Nanobody changes at the surface of RsfS

A leucine sits beside a phenylalanine in a loop of the ribosomal silencing factor RsfS, from the Terrabacteria group. That loop, with nearby strands and a helix, forms the site considered here for a nanobody binder.

Target sequence: MFTRNVYNLNMSKSTILENYARMVTDIASENLGEEIVLLDTGEISLFSEFSILITGQTDRHLESLSQKIMREMKKSGNKIHHKEGSGKTGWILLDYFGLSVHILLDEKRNNYDLESLWSSAKEIVRIH

Starting nanobody: QVQLVESGGGLVQAGDSLRLSCAASGRNFNLDGMGWFRQAPGKERERVASIRLDTGSTDYADSVKGRFTISRDNAKRTLYLQMNTLKPEDTAVYYCAASDGGYVPYWGQGTQVTVSS

Predicted starting complex, target first:
Amino acid sequence: MFTRNVYNLNMSKSTILENYARMVTDIASENLGEEIVLLDTGEISLFSEFSILITGQTDRHLESLSQKIMREMKKSGNKIHHKEGSGKTGWILLDYFGLSVHILLDEKRNNYDLESLWSSAKEIVRIH
Amino acid sequence: QVQLVESGGGLVQAGDSLRLSCAASGRNFNLDGMGWFRQAPGKERERVASIRLDTGSTDYADSVKGRFTISRDNAKRTLYLQMNTLKPEDTAVYYCAASDGGYVPYWGQGTQVTVSS
Repeated sequence: MFTRNVYNLNMSKSTILENYARMVTDIASENLGEEIVLLDTGEISLFSEFSILITGQTDRHLESLSQKIMREMKKSGNKIHHKEGSGKTGWILLDYFGLSVHILLDEKRNNYDLESLWSSAKEIVRIH
Repeated sequence: QVQLVESGGGLVQAGDSLRLSCAASGRNFNLDGMGWFRQAPGKERERVASIRLDTGSTDYADSVKGRFTISRDNAKRTLYLQMNTLKPEDTAVYYCAASDGGYVPYWGQGTQVTVSS
């Protein structure tokens, strides 16, 4: 019997997860997300080897980005672990085991300045 | 603020077992996760094991799966790492870490584990 678990074990868990993280950045870019950053946070995060920051323009744009990402991740066989926040709060977190996706309004992103908090994290992708 | 104190490190022989403890204290215990990291000389710090405190879900580095077990005692606010079948490559300073939902964890000062062949 051939299963996806056997296939995934031929590649490292980190490499597979990075590929999904890159897919998320592409989806965000294709759907007008801005200031898209993919970081390797494995040295500093208990749960996320990779973290993604995406700026959306409006409450509705945050929701649209989150729904598109969730749809494509589900198609790829990735079950979401936890979703928190909303377009109304200005910050949506999508938690996929090992990968966290942060979708924020510009005001929230500037106020929290997550990149400074994660200054030791390695930047993998940046899309303006 | 959360304070973390590790204990239980030491010098052991390959094949031995060792149990690390991490006592958590301080105000505002709204932790959502805890875990163990280690740093060997000349290497980057790596996550060893983690536990989500809301679900009990655990995750382990590939190099320790089947040998190490993370657990906790909520009544004593203590995190444990049971390390079985220790190898020389497990030699490192082991750090306890805790998250309150913030973007950087709280860190302990670390406890040395040395495994001789």

Every structure and outcome here comes from computation, with no affinity measured. Numbering is sequential along each chain, without an antibody scheme. All changes are in the nanobody, and each step is compared with the reference, the best design so far.

Step 1. G101L adds a side chain in CDR3, where earlier contacts are unknown because the starting design has no reliable pose. Predicted affinity increases, and this design becomes the reference. The leucine packs against target W91 and Y112, probably supplying a hydrophobic anchor that glycine cannot.

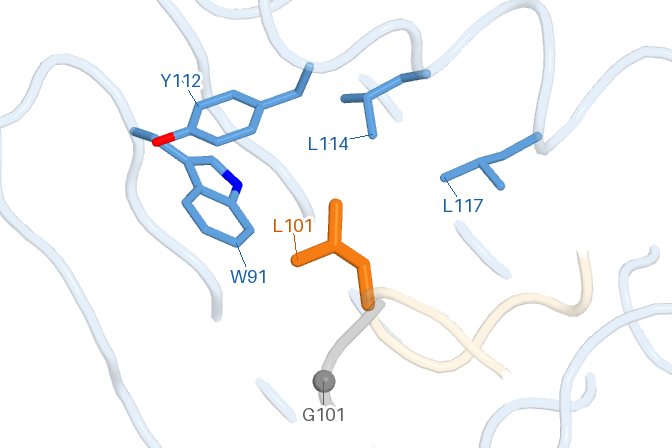
G101L near target W91 and Y112, with the old side chain gray, the new one orange and target residues blue. The close-ups each come from a single predicted structure, whose polar contacts are dashed; some don't hold up in repeat predictions, and the text doesn't count them.

Step 2. S50Y enlarges a CDR2 serine that rests against target L46 and F47. The variant underperforms badly in silico. No dependable pose emerges, perhaps because the ring is hard to accommodate in this reference.

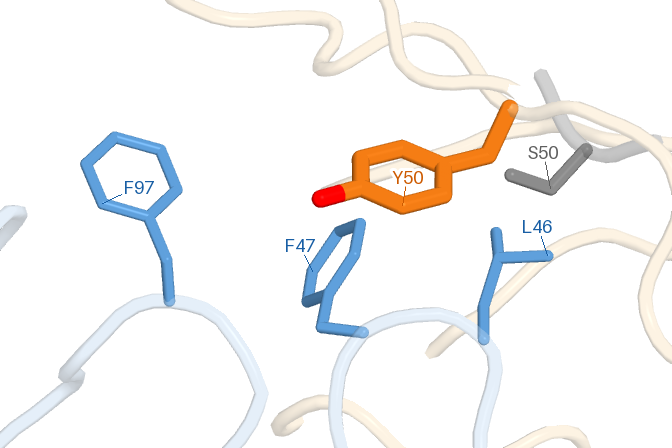
S50Y with target L46, F47 and F97.

Step 3. Y103F removes the hydroxyl from a CDR3 tyrosine that hydrogen-bonds to target S51 and H102 and packs against T41, I44, S45, S51 and W118. Predicted affinity falls. The phenylalanine lies against target H102 and L117 instead. Binder F37, V104 and W107 gain contacts with the target loop, but S99 and G102 lose their hold on target L46, and binder D62 loses a salt bridge to target K13. The hydroxyl may help position CDR3 in this reference.

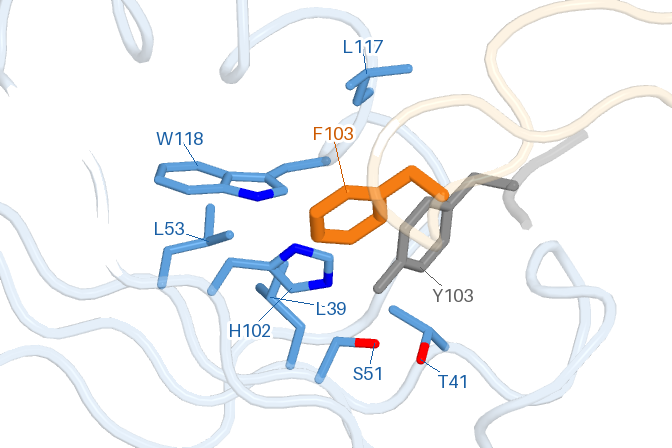
Y103F among target T41, S51, H102, L117 and W118.

Step 4. D100I replaces a CDR3 aspartate that has no lasting target contact. Predicted affinity decreases sharply. The complex has no reliable pose, a result the old contacts do not explain.

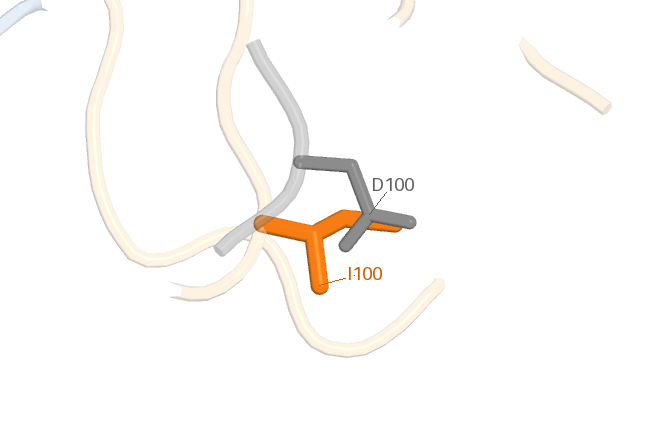
D100I, with no target residue near enough to draw.

Step 5. S50T adds a methyl group to the serine against target L46 and F47. The result is a large fall in predicted affinity. Again the pose is unresolved, suggesting that this reference tolerates little extra bulk here.

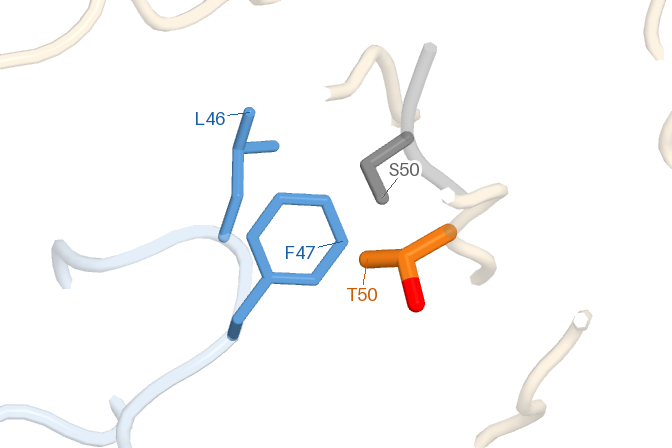
S50T beside target L46 and F47.

Step 6. R52Q shortens and neutralizes a CDR2 arginine that lies against target F47. This design greatly underperforms in silico. It has no convincing placement, so either the arginine's reach or its charge could matter.

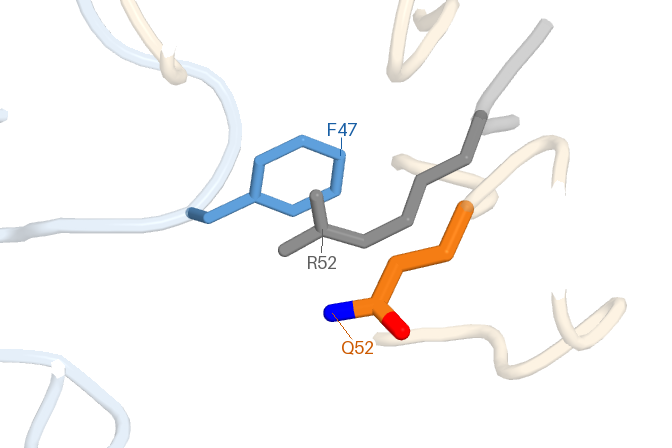
R52Q next to target F47.

Step 7. D100I/Y103F/P105G changes CDR3 at the noncontacting aspartate, the tyrosine bonded to target S51 and H102, and a proline against target L117. Predicted affinity rises, and all three changes enter the reference. I100 now packs on target L117, which G105 only grazes, while F103 sits among target T41, I44, S51, H102, L117 and W118. Binder G102 loses its backbone hydrogen bond to target L46, and binder D54 approaches the like-charged target E84. D100I and Y103F each lowered predicted affinity alone, so glycine's flexibility may let them settle together. P105G is not tested separately, however, and the gain belongs to the combination.

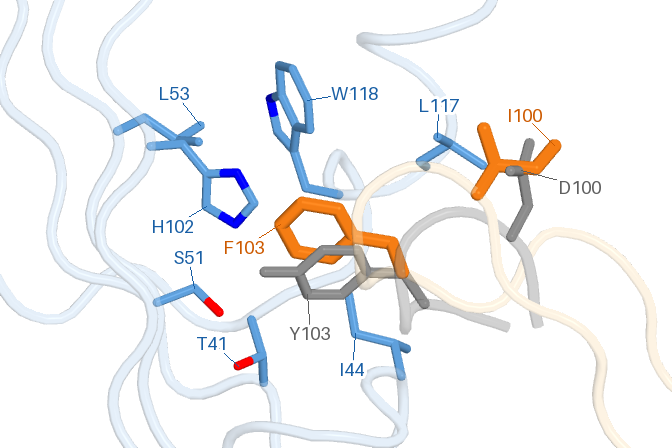
Y103F and D100I with target I44, S51, H102, L117 and W118.

Step 8. G33V/S50Y/F103A alters a CDR1 glycine that brushes target L46 and F47, the serine that now also hydrogen-bonds to the L46 backbone, and the ring nestled by target W118. Predicted affinity falls steeply. No credible pose remains. Losing the ring's packing is a plausible cause, but the three changes cannot be separated here.

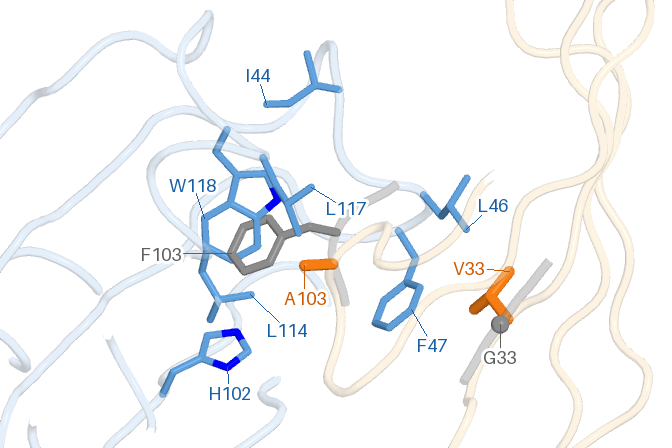
F103A and G33V with target I44, L46, F47, L117 and W118.

Step 9. D32Y puts an aromatic ring in place of a CDR1 aspartate that just reaches target F47. In silico, it underperforms by a wide margin. Its pose is uncertain; crowding is possible, though so slight an original contact explains little.

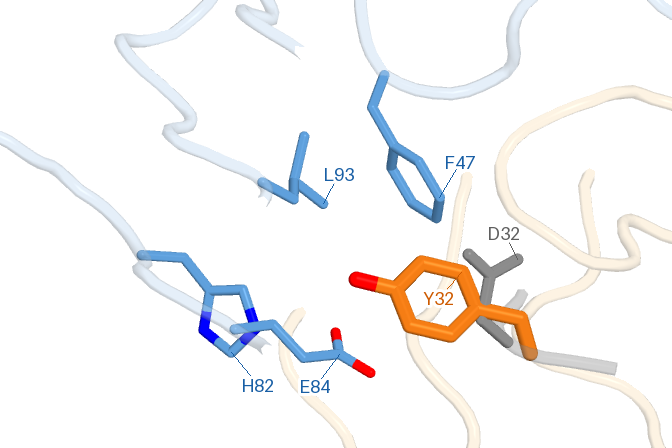
D32Y laid onto the reference pose, near target F47, H82, E84 and L93.

Step 10. R52G/I100V/F103A trims the arginine against target F47, now also salt-bridged to target D95, the isoleucine on target L117, and the CDR3 ring. A large decrease in predicted affinity follows. The nanobody finds no reliable position, probably because charge pairing and hydrophobic surface are removed together.

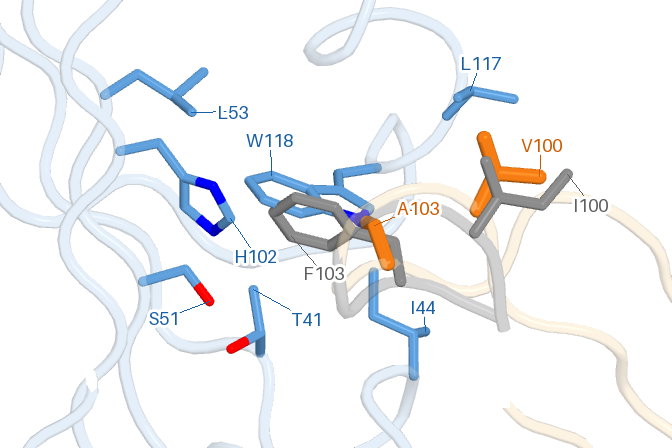
F103A and I100V with target I44, H102, L117 and W118.

Step 11. D54N/S57I/F103V changes a CDR2 aspartate near target E84, a CDR2 serine grazing target H81, and the same CDR3 ring. Predicted affinity decreases greatly. N54 hydrogen-bonds to E84, I57 packs on H81, and binder G102 and V104 engage target L46. However, V103 keeps only target I44 and W118, and binder F37 leaves target E43. The smaller side chain at 103 may cost more than the new contacts repay, though it is not isolated.

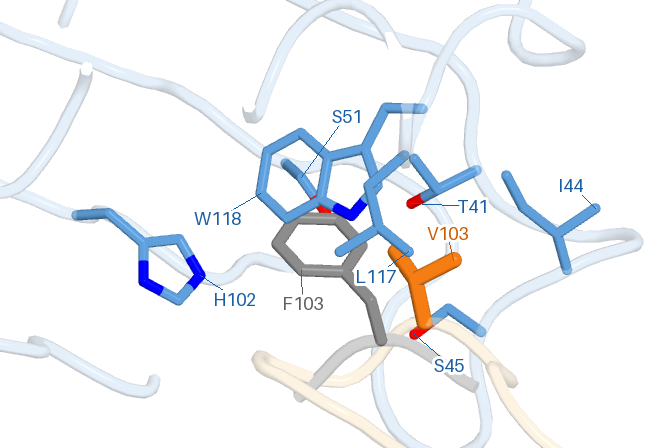
F103V among target T41, I44, H102, L117 and W118.

Step 12. G35P replaces a CDR1 glycine in light contact with target L46. The variant strongly underperforms in silico. No trustworthy pose is found. Proline restricts the backbone and lacks an amide hydrogen, so it may distort the nanobody beneath this contact.

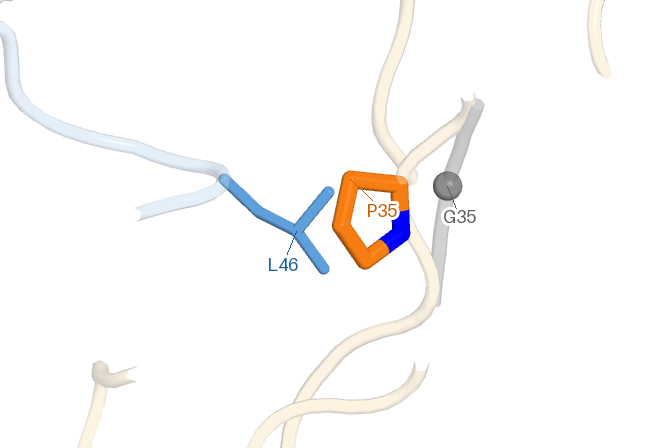
G35P laid onto the reference pose, beside target L46.

Step 13. S50Y replaces the serine that packs against target L46 and F47 and hydrogen-bonds to the L46 backbone. It outperforms the reference in silico and is carried forward. The tyrosine packs against both residues without that hydrogen bond, and binder D32 now rests on target F47 and E84, despite sharing the latter's charge. The same change lowered predicted affinity at step 2, so the altered CDR3 presumably allows a fit that suits the ring. The fall at step 8 now points toward G33V, F103A or their interplay with the tyrosine.

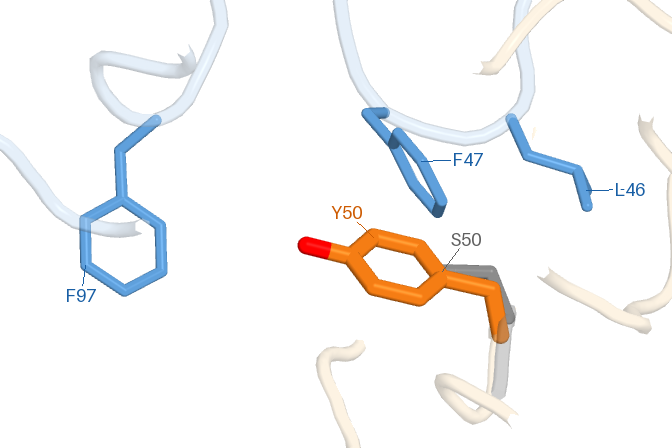
S50Y against target L46 and F47, with F97 nearby.

Step 14. R52M removes the charge from the arginine that packs on target F47 and H82 and pairs with target D95. Predicted affinity falls a long way. Methionine keeps the packing but not the salt bridge. Binder D54 also loses a hydrogen bond to target H82, and binder D32 and L101 leave target E84. Taken with R52Q, this suggests that a long, positive side chain is favored on this acidic surface.

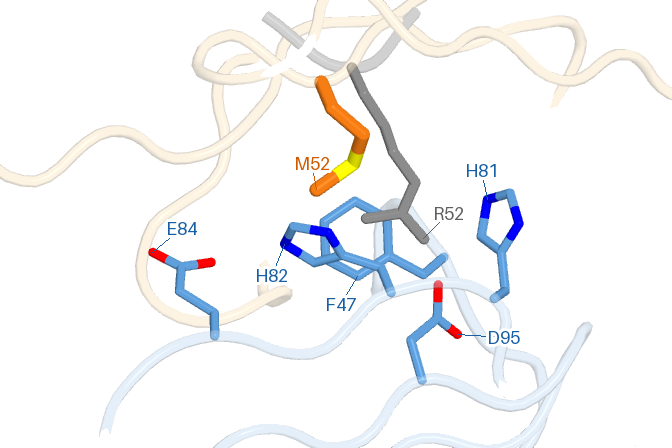
R52M near target F47, H82, E84 and D95.

Step 15. A97V enlarges a CDR3 alanine at the edge of target L46. Predicted affinity is essentially unchanged, and the reference stays. Valine also only skims L46, so its extra bulk appears to add little.

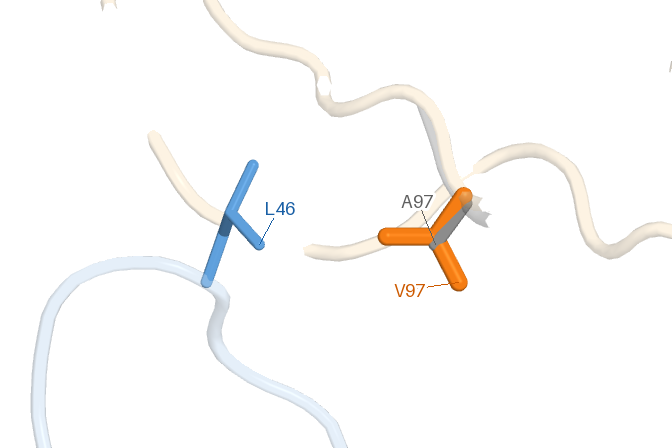
A97V beside target L46.

Step 16. D59L/A97V/S99A changes a CDR2 aspartate grazing target F97, that same alanine, and a CDR3 serine against target L46. Predicted affinity decreases substantially. L59 packs on F97, A99 keeps the L46 contact, V97 still skims it, and binder N30 and L101 gain target Y112. Meanwhile, framework R47 loses its hydrogen bond to the L46 backbone, and binder D32 leaves target E84. Since A97V alone is neutral, D59L, S99A or the combination probably unsettles the fit.

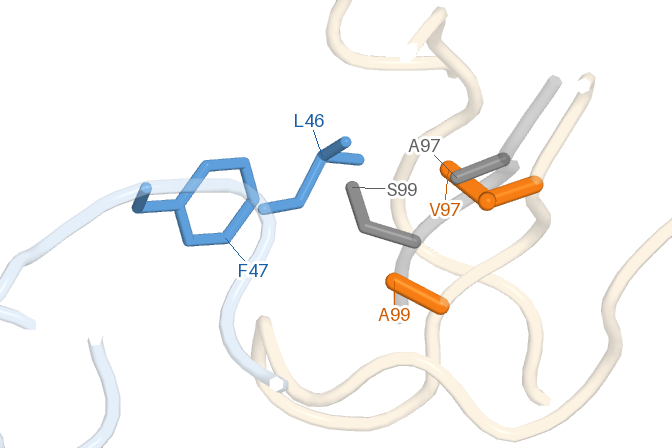
S99A and A97V near target L46 and F47.

The best design comes from step 13 and carries S50Y/D100I/G101L/Y103F/P105G. Its predicted affinity is far above that of the start, although the modelled interface is only moderately confident.

Final nanobody: QVQLVESGGGLVQAGDSLRLSCAASGRNFNLDGMGWFRQAPGKERERVAYIRLDTGSTDYADSVKGRFTISRDNAKRTLYLQMNTLKPEDTAVYYCAASILGFVGYWGQGTQVTVSS

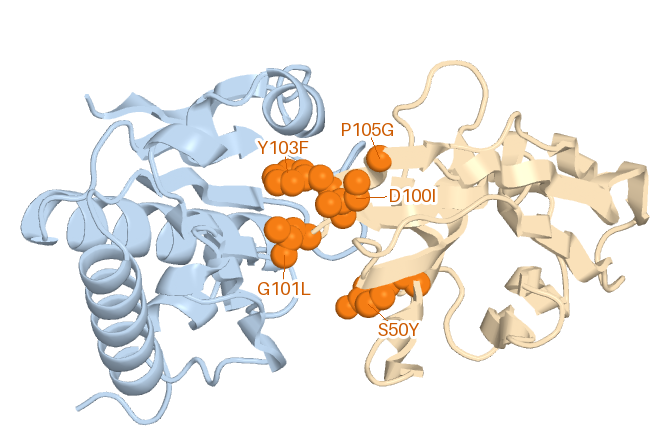
The whole final complex, with the target pale blue, the nanobody pale orange and side chains that differ from the start as orange spheres.

The predictions favor a binder that encloses the target's L46/F47 loop. Binder F37, R47, Y50 and S99 pack around L46, while the R47 side chain and the backbone of G102 and V104 hydrogen-bond to the loop. Binder position 52 favors arginine, which lies on target F47 and pairs with D95. CDR3 supplies hydrophobic bulk: leucine at 101 against target W91 and L93, and an aromatic ring at 103 among target I44, L53, H102, L117 and W118. Isoleucine at 100 and phenylalanine at 103 are favored together with glycine at 105, and tyrosine at 50 only in that setting. The predictions argue against neutral residues at 52, tyrosine at 32, proline at 35 and, less directly, small side chains at 103.